# Tuning a minibinder against a phage DNA ligase

The target is a DNA ligase, or possibly one domain of it, from an unclassified member of the Caudoviricetes.

Target sequence: MNLFSIAKKKQTEEIVQDDNSRKIYELINRRRRQMLIHSIIYYRLDANIIDDTTFNVWGRELLDLQTKYPEISKMVPMYEAFKNWDATTGYDLPMTNNHDIEVAKMLIKYEEVKNEK

Starting binder, 76 residues: MSEDLKEVIEILIVMLEAFFPGDIDVEKILEKLKKLKEKKDDKIVKKELKEIFKELAKLYNDAEIDDIYKYFKELD

Folding the sequences together gives this model.
């Protein structure tokens, strides 16, 4: 890990030291992951495991958080993919990572298992 | 342990790793879940899962966690 990576990691730790900032950081991170994974499920795998209202509410919440907390937003993973995202669709999100696609397949499988009980 | 309890544990691990990457509090819970996979007694597993869901509910209000909790509660 180079000196720039170490300094950026330390700055992130300083910003999220207080409990409220850490909660905002983790919420942005979780919402970005949710938008990406559920978009893969919908657009790449032709499935759906959450309702459209839930997806849209989470997307709107993410945009509001990014606007209200721009310094925290810049520090959360996937900033470049989401900085200009407008929450209208997940089609343009970076859905090509094989690990994320495999996670999406596992979640679809488990949704079927839960419903077959 | 029963296959249904194994599936709850596996689903929860996958979901937490997918949506909570790098979360220090969740990493502790993931460690507990991975150790729980090795246990054989359904009563012990059910008891520890109940405690894990309580911890998660204190940390986060999350619809995906709640959905898995509903599945767990339906097991006899």

The site is mostly helical. One stretch of the target presents R22, E26, N29, R30, R33, Q34, I37 and H38, while another presents M106, L107, Y110 and K114, so charged and hydrophobic side chains lie close together.

All structures and outcomes here are computed predictions, not measurements. Each round mutates the baseline, meaning the best binder so far, and mutations carry forward only when they improve on it.

## Round 1

In V14->M + F20->D, the binder gives up a valine that rests on target M106 and L107 and a loop phenylalanine that lies against target R30. The variant shows a large loss of predicted affinity.

No reliable bound arrangement emerges. Methionine may crowd the interface, or aspartate may replace the ring poorly, but the two cannot be separated.

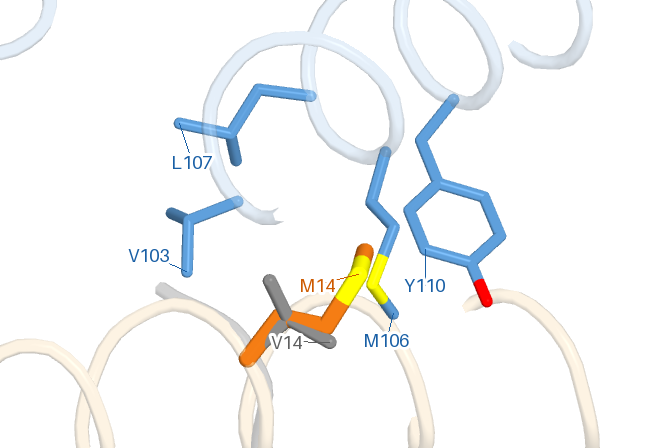
V14->M is overlaid on the earlier pose near target V103, M106, L107 and Y110, with the old side chain gray, the new one orange and target residues blue. Each close-up shows one of several predicted models, with close polar atoms joined by dashes; a bond that most other predictions lack is treated as absent in the text.

## Round 2

Binder E7 grazes target V113, and binder D25 forms a salt bridge with target R22. For the E7->A + D25->N variant, modelled binding strength stays about the same, so the baseline stands.

A7 still grazes V113, while N25 only brushes R22. The lost salt bridge appears dispensable, as ion pairs competing with water often are.

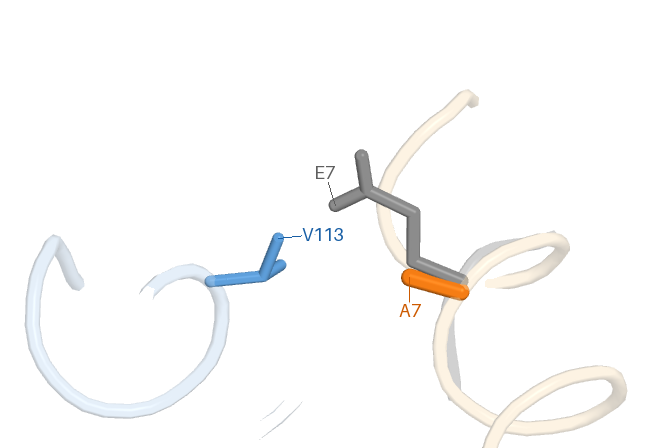
E7->A is shown beside target V113.

## Round 3

E7->N + F19->Q changes the glutamate near target V113 and a first-helix phenylalanine nestled among target R33, Q34, I37 and L107. This binder is a far weaker predicted hit than the baseline.

N7 remains peripheral. Q19 lies against target R30 and R33 but loses Q34, I37 and L107. Lost hydrophobic packing is the likely cost, though neither mutation is tested alone.

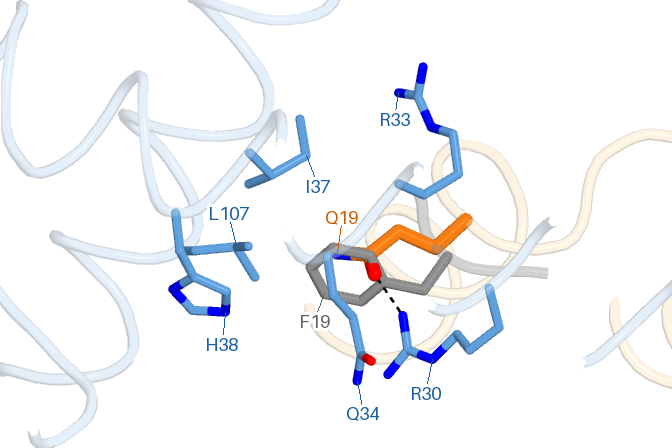
F19->Q is shown among target R30, R33, Q34, I37, H38 and L107.

## Round 4

Binder E64, in the fourth helix, hydrogen-bonds to target Q34 and H38 and leans on target W58. Relative to the baseline, E64->F is predicted to disfavor complex formation.

The ring meets target H38, I49 and I50 but cannot supply the hydrogen bonds. The new packing apparently does not repay what the glutamate provides.

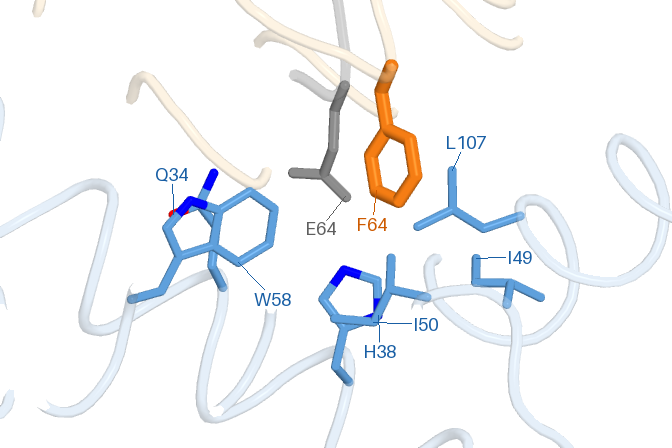
E64->F is shown with target Q34, H38, I49, I50 and W58.

## Round 5

Y60->F removes the hydroxyl from a third-helix tyrosine resting on target R30. The binder carrying it roughly matches the baseline in computed binding and is not kept.

F60 makes only glancing contact with R30, suggesting that neither the hydroxyl nor close packing here contributes much.

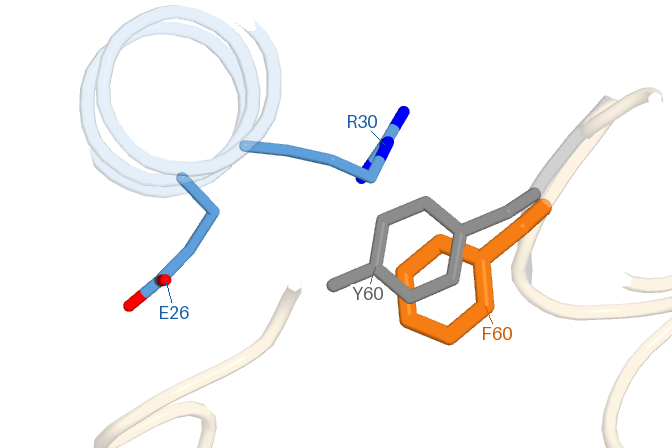
Y60->F is shown near target E26 and R30.

## Round 6

Binder L59, in the third helix, has no stable target contact, while Y71, in the fourth, lies on target K114. Once L59->A + Y71->F is made, the binder is expected to grip more tightly, and it becomes the baseline.

A59 stays off the target. F71 contacts target K114 and K117, and binder D4 gains a salt bridge to K117. Phenylalanine may suit the lysines' hydrocarbon stems, but an indirect effect of A59 is also possible.

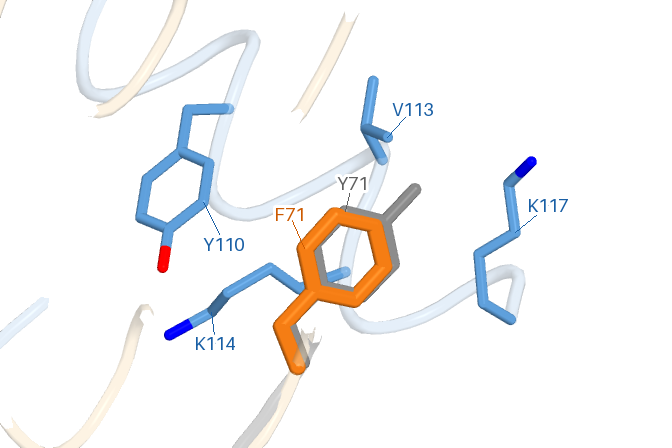
Y71->F is shown with target Y110, V113, K114 and K117.

## Round 7

D23->E + I68->L lengthens a loop aspartate lying against the like-charged target E26 and replaces a fourth-helix isoleucine with no consistent target contact. The result is a gain in predicted affinity, and both mutations carry forward.

E23 remains near E26 but forms a salt bridge with target R30, which binder D62 gives up. Binder I24 gains a backbone hydrogen bond to E26, binder E64 loses its bond to target Q34 but reaches target I50, and L68 skims target K114. Glutamate's extra reach plausibly helps, although the credit belongs to the pair.

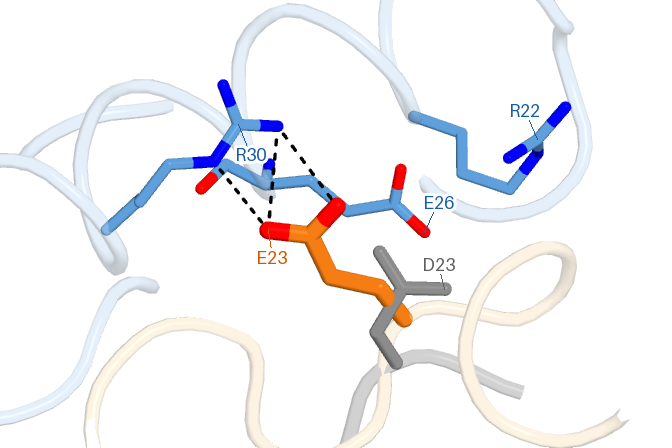
D23->E is shown with target R22, E26 and R30.

## Round 8

Binder E7 brushes target V113, and binder A18 makes a backbone hydrogen bond to target R33. For E7->A + A18->Q, predicted binding strength shrinks.

A7 loses contact. Q18 keeps the backbone bond, adds hydrogen bonds to target R33 and H99, and touches target V103. However, binder P21 leaves R33, and binder I24 loses its bond to target E26. Since round 2 tolerates A7, the likelier cause is glutamine disturbing the adjacent loop.

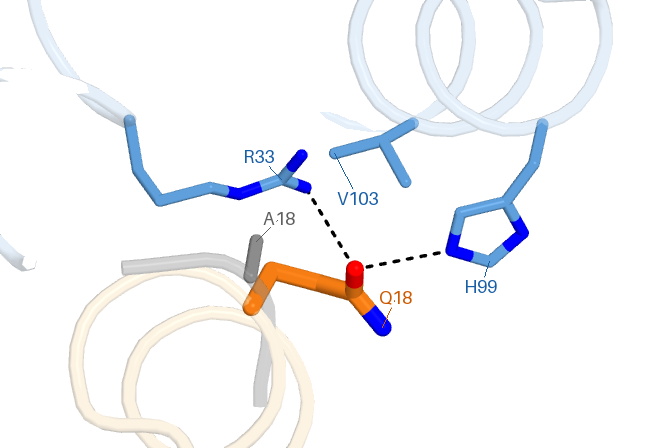
A18->Q is shown with target R33, H99 and V103.

## Round 9

F20->V puts a small branched side chain in place of the ring on target R30. The resulting binder is a much weaker computed hit than the baseline.

V20 instead meets target Y25 and N29, while binder P21 and E64 lose their packing with target R33 and I50, respectively. Such scattered changes suggest a shifted binder. A flat ring lying along the arginine may help fix its position.

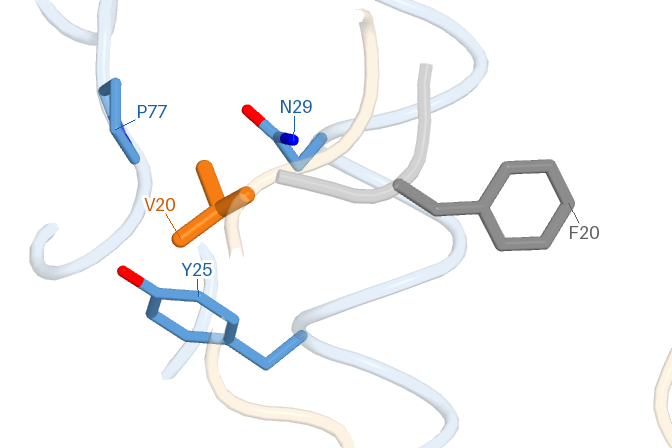
F20->V is shown near target Y25, N29 and P77, with the old binder overlaid on the new pose.

## Round 10

Binder E23 pairs with target R30 beside target E26, and binder L68 lightly touches target K114. Relative to the baseline, E23->R + L68->I strongly disfavors the modelled complex.

R23 forms a salt bridge with E26 but sits near the positive target R22 and R30, and binder I24 loses its backbone bond. I68 rests on target Y110. Reversing the charge probably relieves one repulsion at the price of others, though I68 may contribute.

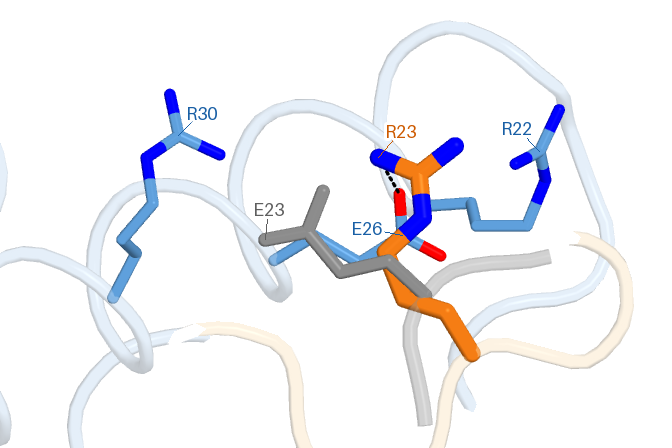
E23->R is shown with target R22, E26 and R30.

## Round 11

I11->M + F19->N alters an isoleucine on target Y110 and the phenylalanine among target R33, Q34, I37 and L107. This binder underperforms the baseline in predicted binding.

M11 extends across target Y110, V113 and K114, whereas N19 retains only Q34. As in round 3, a polar residue at position 19 abandons the hydrophobic contacts, which likely outweighs anything methionine adds.

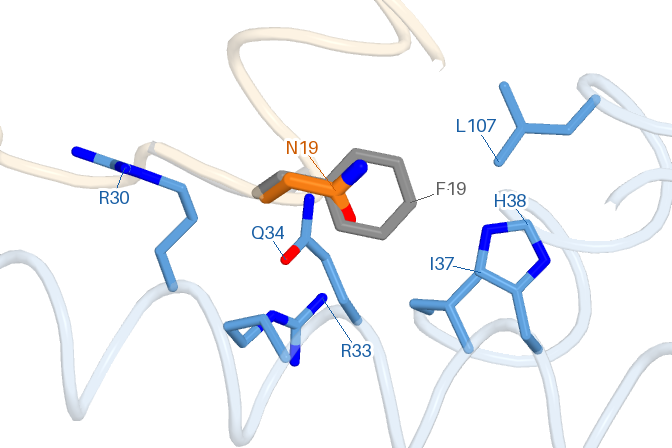
F19->N is shown among target R33, Q34, I37 and L107.

## Round 12

Binder F20 lies against target R30. Once F20->Y is made, the binder is expected to hold about as tightly as the baseline, which stays in place.

Y20 preserves the contact with R30. Set beside the valine result, this suggests that the aromatic ring matters and a hydroxyl is merely tolerated.

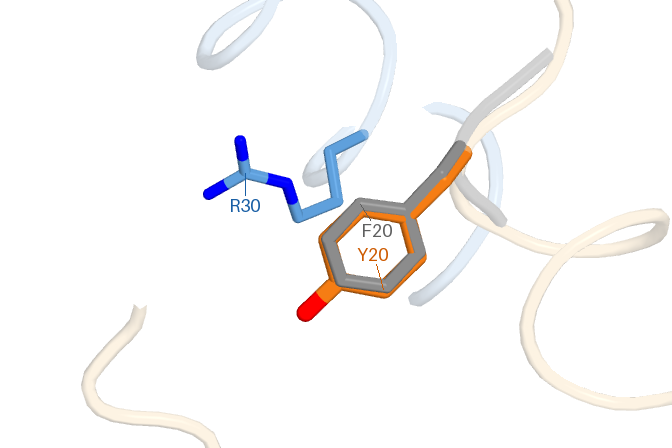
F20->Y is shown beside target R30.

## Round 13

F19->R + D62->L replaces the ring contacting target R33, Q34, I37 and L107, along with a loop aspartate now hydrogen-bonded to Q34. Predicted affinity falls sharply.

The variant has no trustworthy pose from which to read contacts. Arginine plausibly fits badly between hydrophobic residues and the positive R33, and leucine cannot make aspartate's side-chain hydrogen bond.

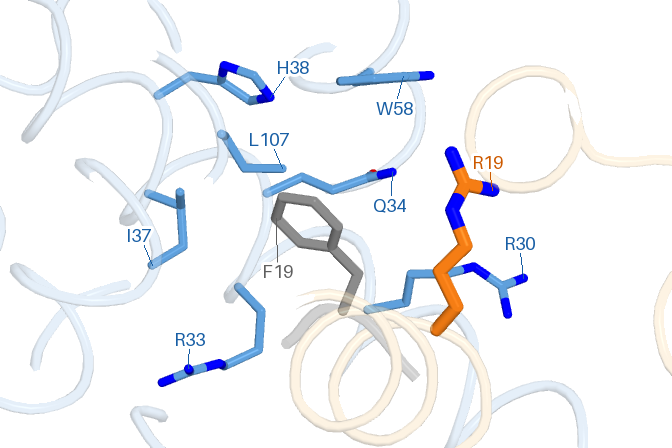
F19->R is shown with target R30, R33, Q34, I37 and L107.

## Round 14

Binder E23 touches target E26 and forms a salt bridge with target R30. For the E23->M variant, computed binding strength shrinks greatly.

M23 still touches E26, but the bridge is gone, as is binder I24's backbone bond. Binder D62 pairs with R30 again without rescuing the design. This lone mutation suggests that glutamate's interactions are well worth its closeness to another acid.

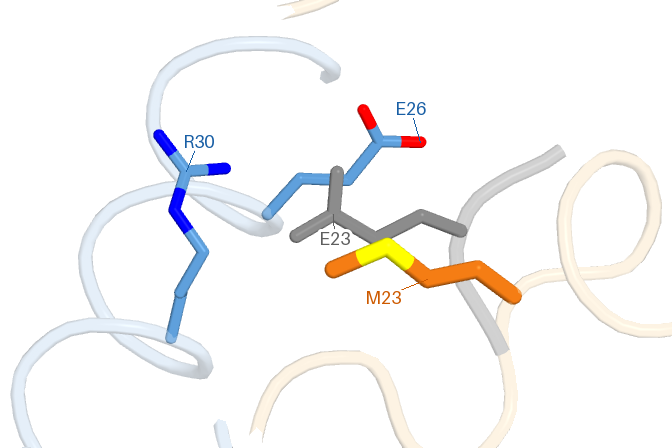
E23->M is shown with target E26 and R30.

## Round 15

A18->L enlarges the first-helix alanine whose backbone bonds to target R33. This binder is a far weaker predicted hit than the baseline.

L18 keeps that bond and adds packing against target I37 and V103, so the contacts do not explain the loss. Together with round 8, it hints that the position has little room for bulk, polar or hydrophobic.

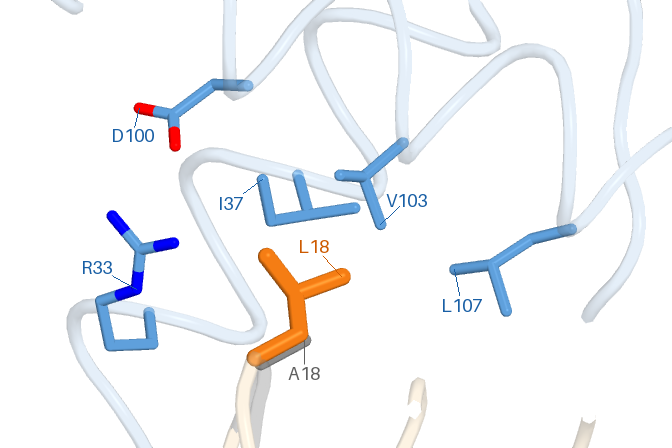
A18->L is shown with target R33, I37, D100, V103 and L107.

## Round 16

Binder A57, in the third helix, makes no lasting contact with the target. Relative to the baseline, A57->N is predicted to favor complex formation, and it carries forward.

N57 makes no lasting contact either, leaving the gain unexplained. An effect on the binder's own conformation is one possibility.

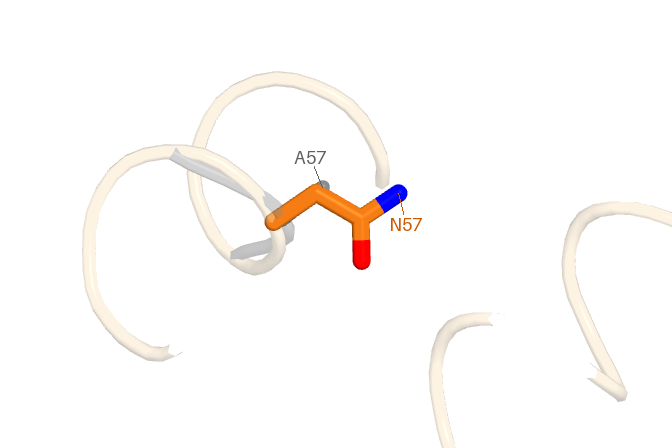
A57->N is shown with no target residue near enough to draw.

## Round 17

E23->Y replaces the glutamate that lies on target E26 and pairs with target R30. The binder carrying it falls short of the baseline in modelled binding.

Y23 hydrogen-bonds to R30 and to the backbone of E26, while binder I24 loses its bond to E26 and binder Y60 leaves R30. A neutral hydrogen bond seems an incomplete substitute for the salt bridge.

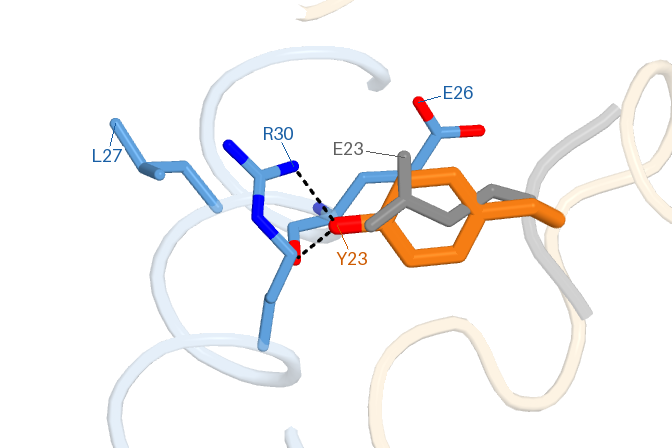
E23->Y is shown with target E26, L27 and R30.

## Round 18

Binder Y60 rests on target R30, and binder D67, in the fourth helix, forms a salt bridge with target K114 near the like-charged target E111. Once Y60->H + D67->W is made, the binder is expected to grip far more loosely.

H60 hydrogen-bonds to R30. W67 spreads over target I49, L107, Y110 and E111 and hydrogen-bonds to E111, but the salt bridge disappears. Lost charge pairing or excess bulk may be responsible, and histidine cannot be ruled out.

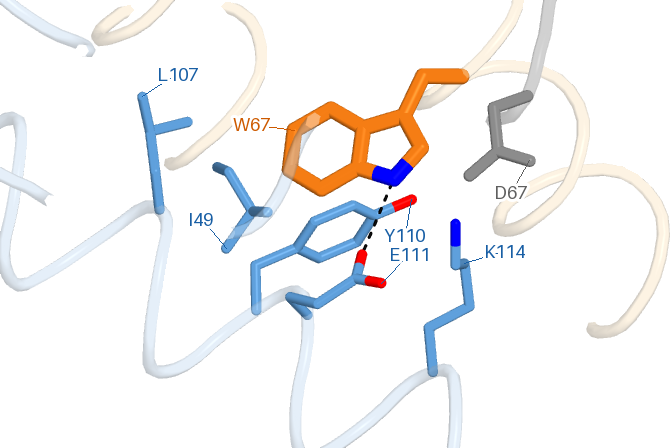
D67->W is shown with target I49, L107, Y110, E111 and K114.

## What the target wants

The best design is the round 16 baseline, carrying D23->E + A57->N + L59->A + I68->L + Y71->F. Its predicted binding is far better than the starting binder's, and its interface is modelled with confidence.

Final binder: MSEDLKEVIEILIVMLEAFFPGEIDVEKILEKLKKLKEKKDDKIVKKELKEIFKELNKAYNDAEIDDLYKFFKELD

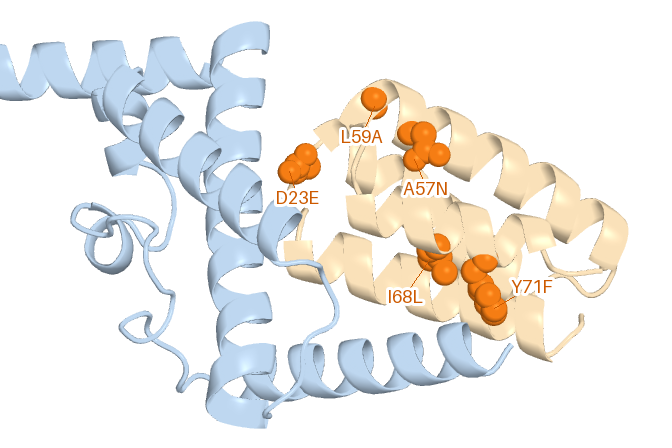
The final complex shows the target in pale blue, the binder in pale orange and the side chains that differ from the start as orange spheres.

The predictions favor a hydrophobic face on the binder's first helix, with I11 and V14 covering target M106, L107 and Y110, a small alanine at 18, and F19 against target I37 and L107. In the following loop, they favor an aromatic ring at 20 and glutamate at 23, both engaging target R30.

On the binder's fourth helix, they favor glutamate at 64, bonded to target H38. Binder D67 and F71 appear to suit target K114, with F71 also reaching target K117, though this evidence, like that for the first helix's hydrophobic residues, comes from paired mutations. Binder N57 is favored without any steady target contact.

The predictions argue against polar or charged residues at binder position 19, bulk at 18, removing the ring at 20, and giving up the acids at 23 or 64. Added contacts alone are a poor guide, since several variants touch more of the target yet are predicted to bind less well.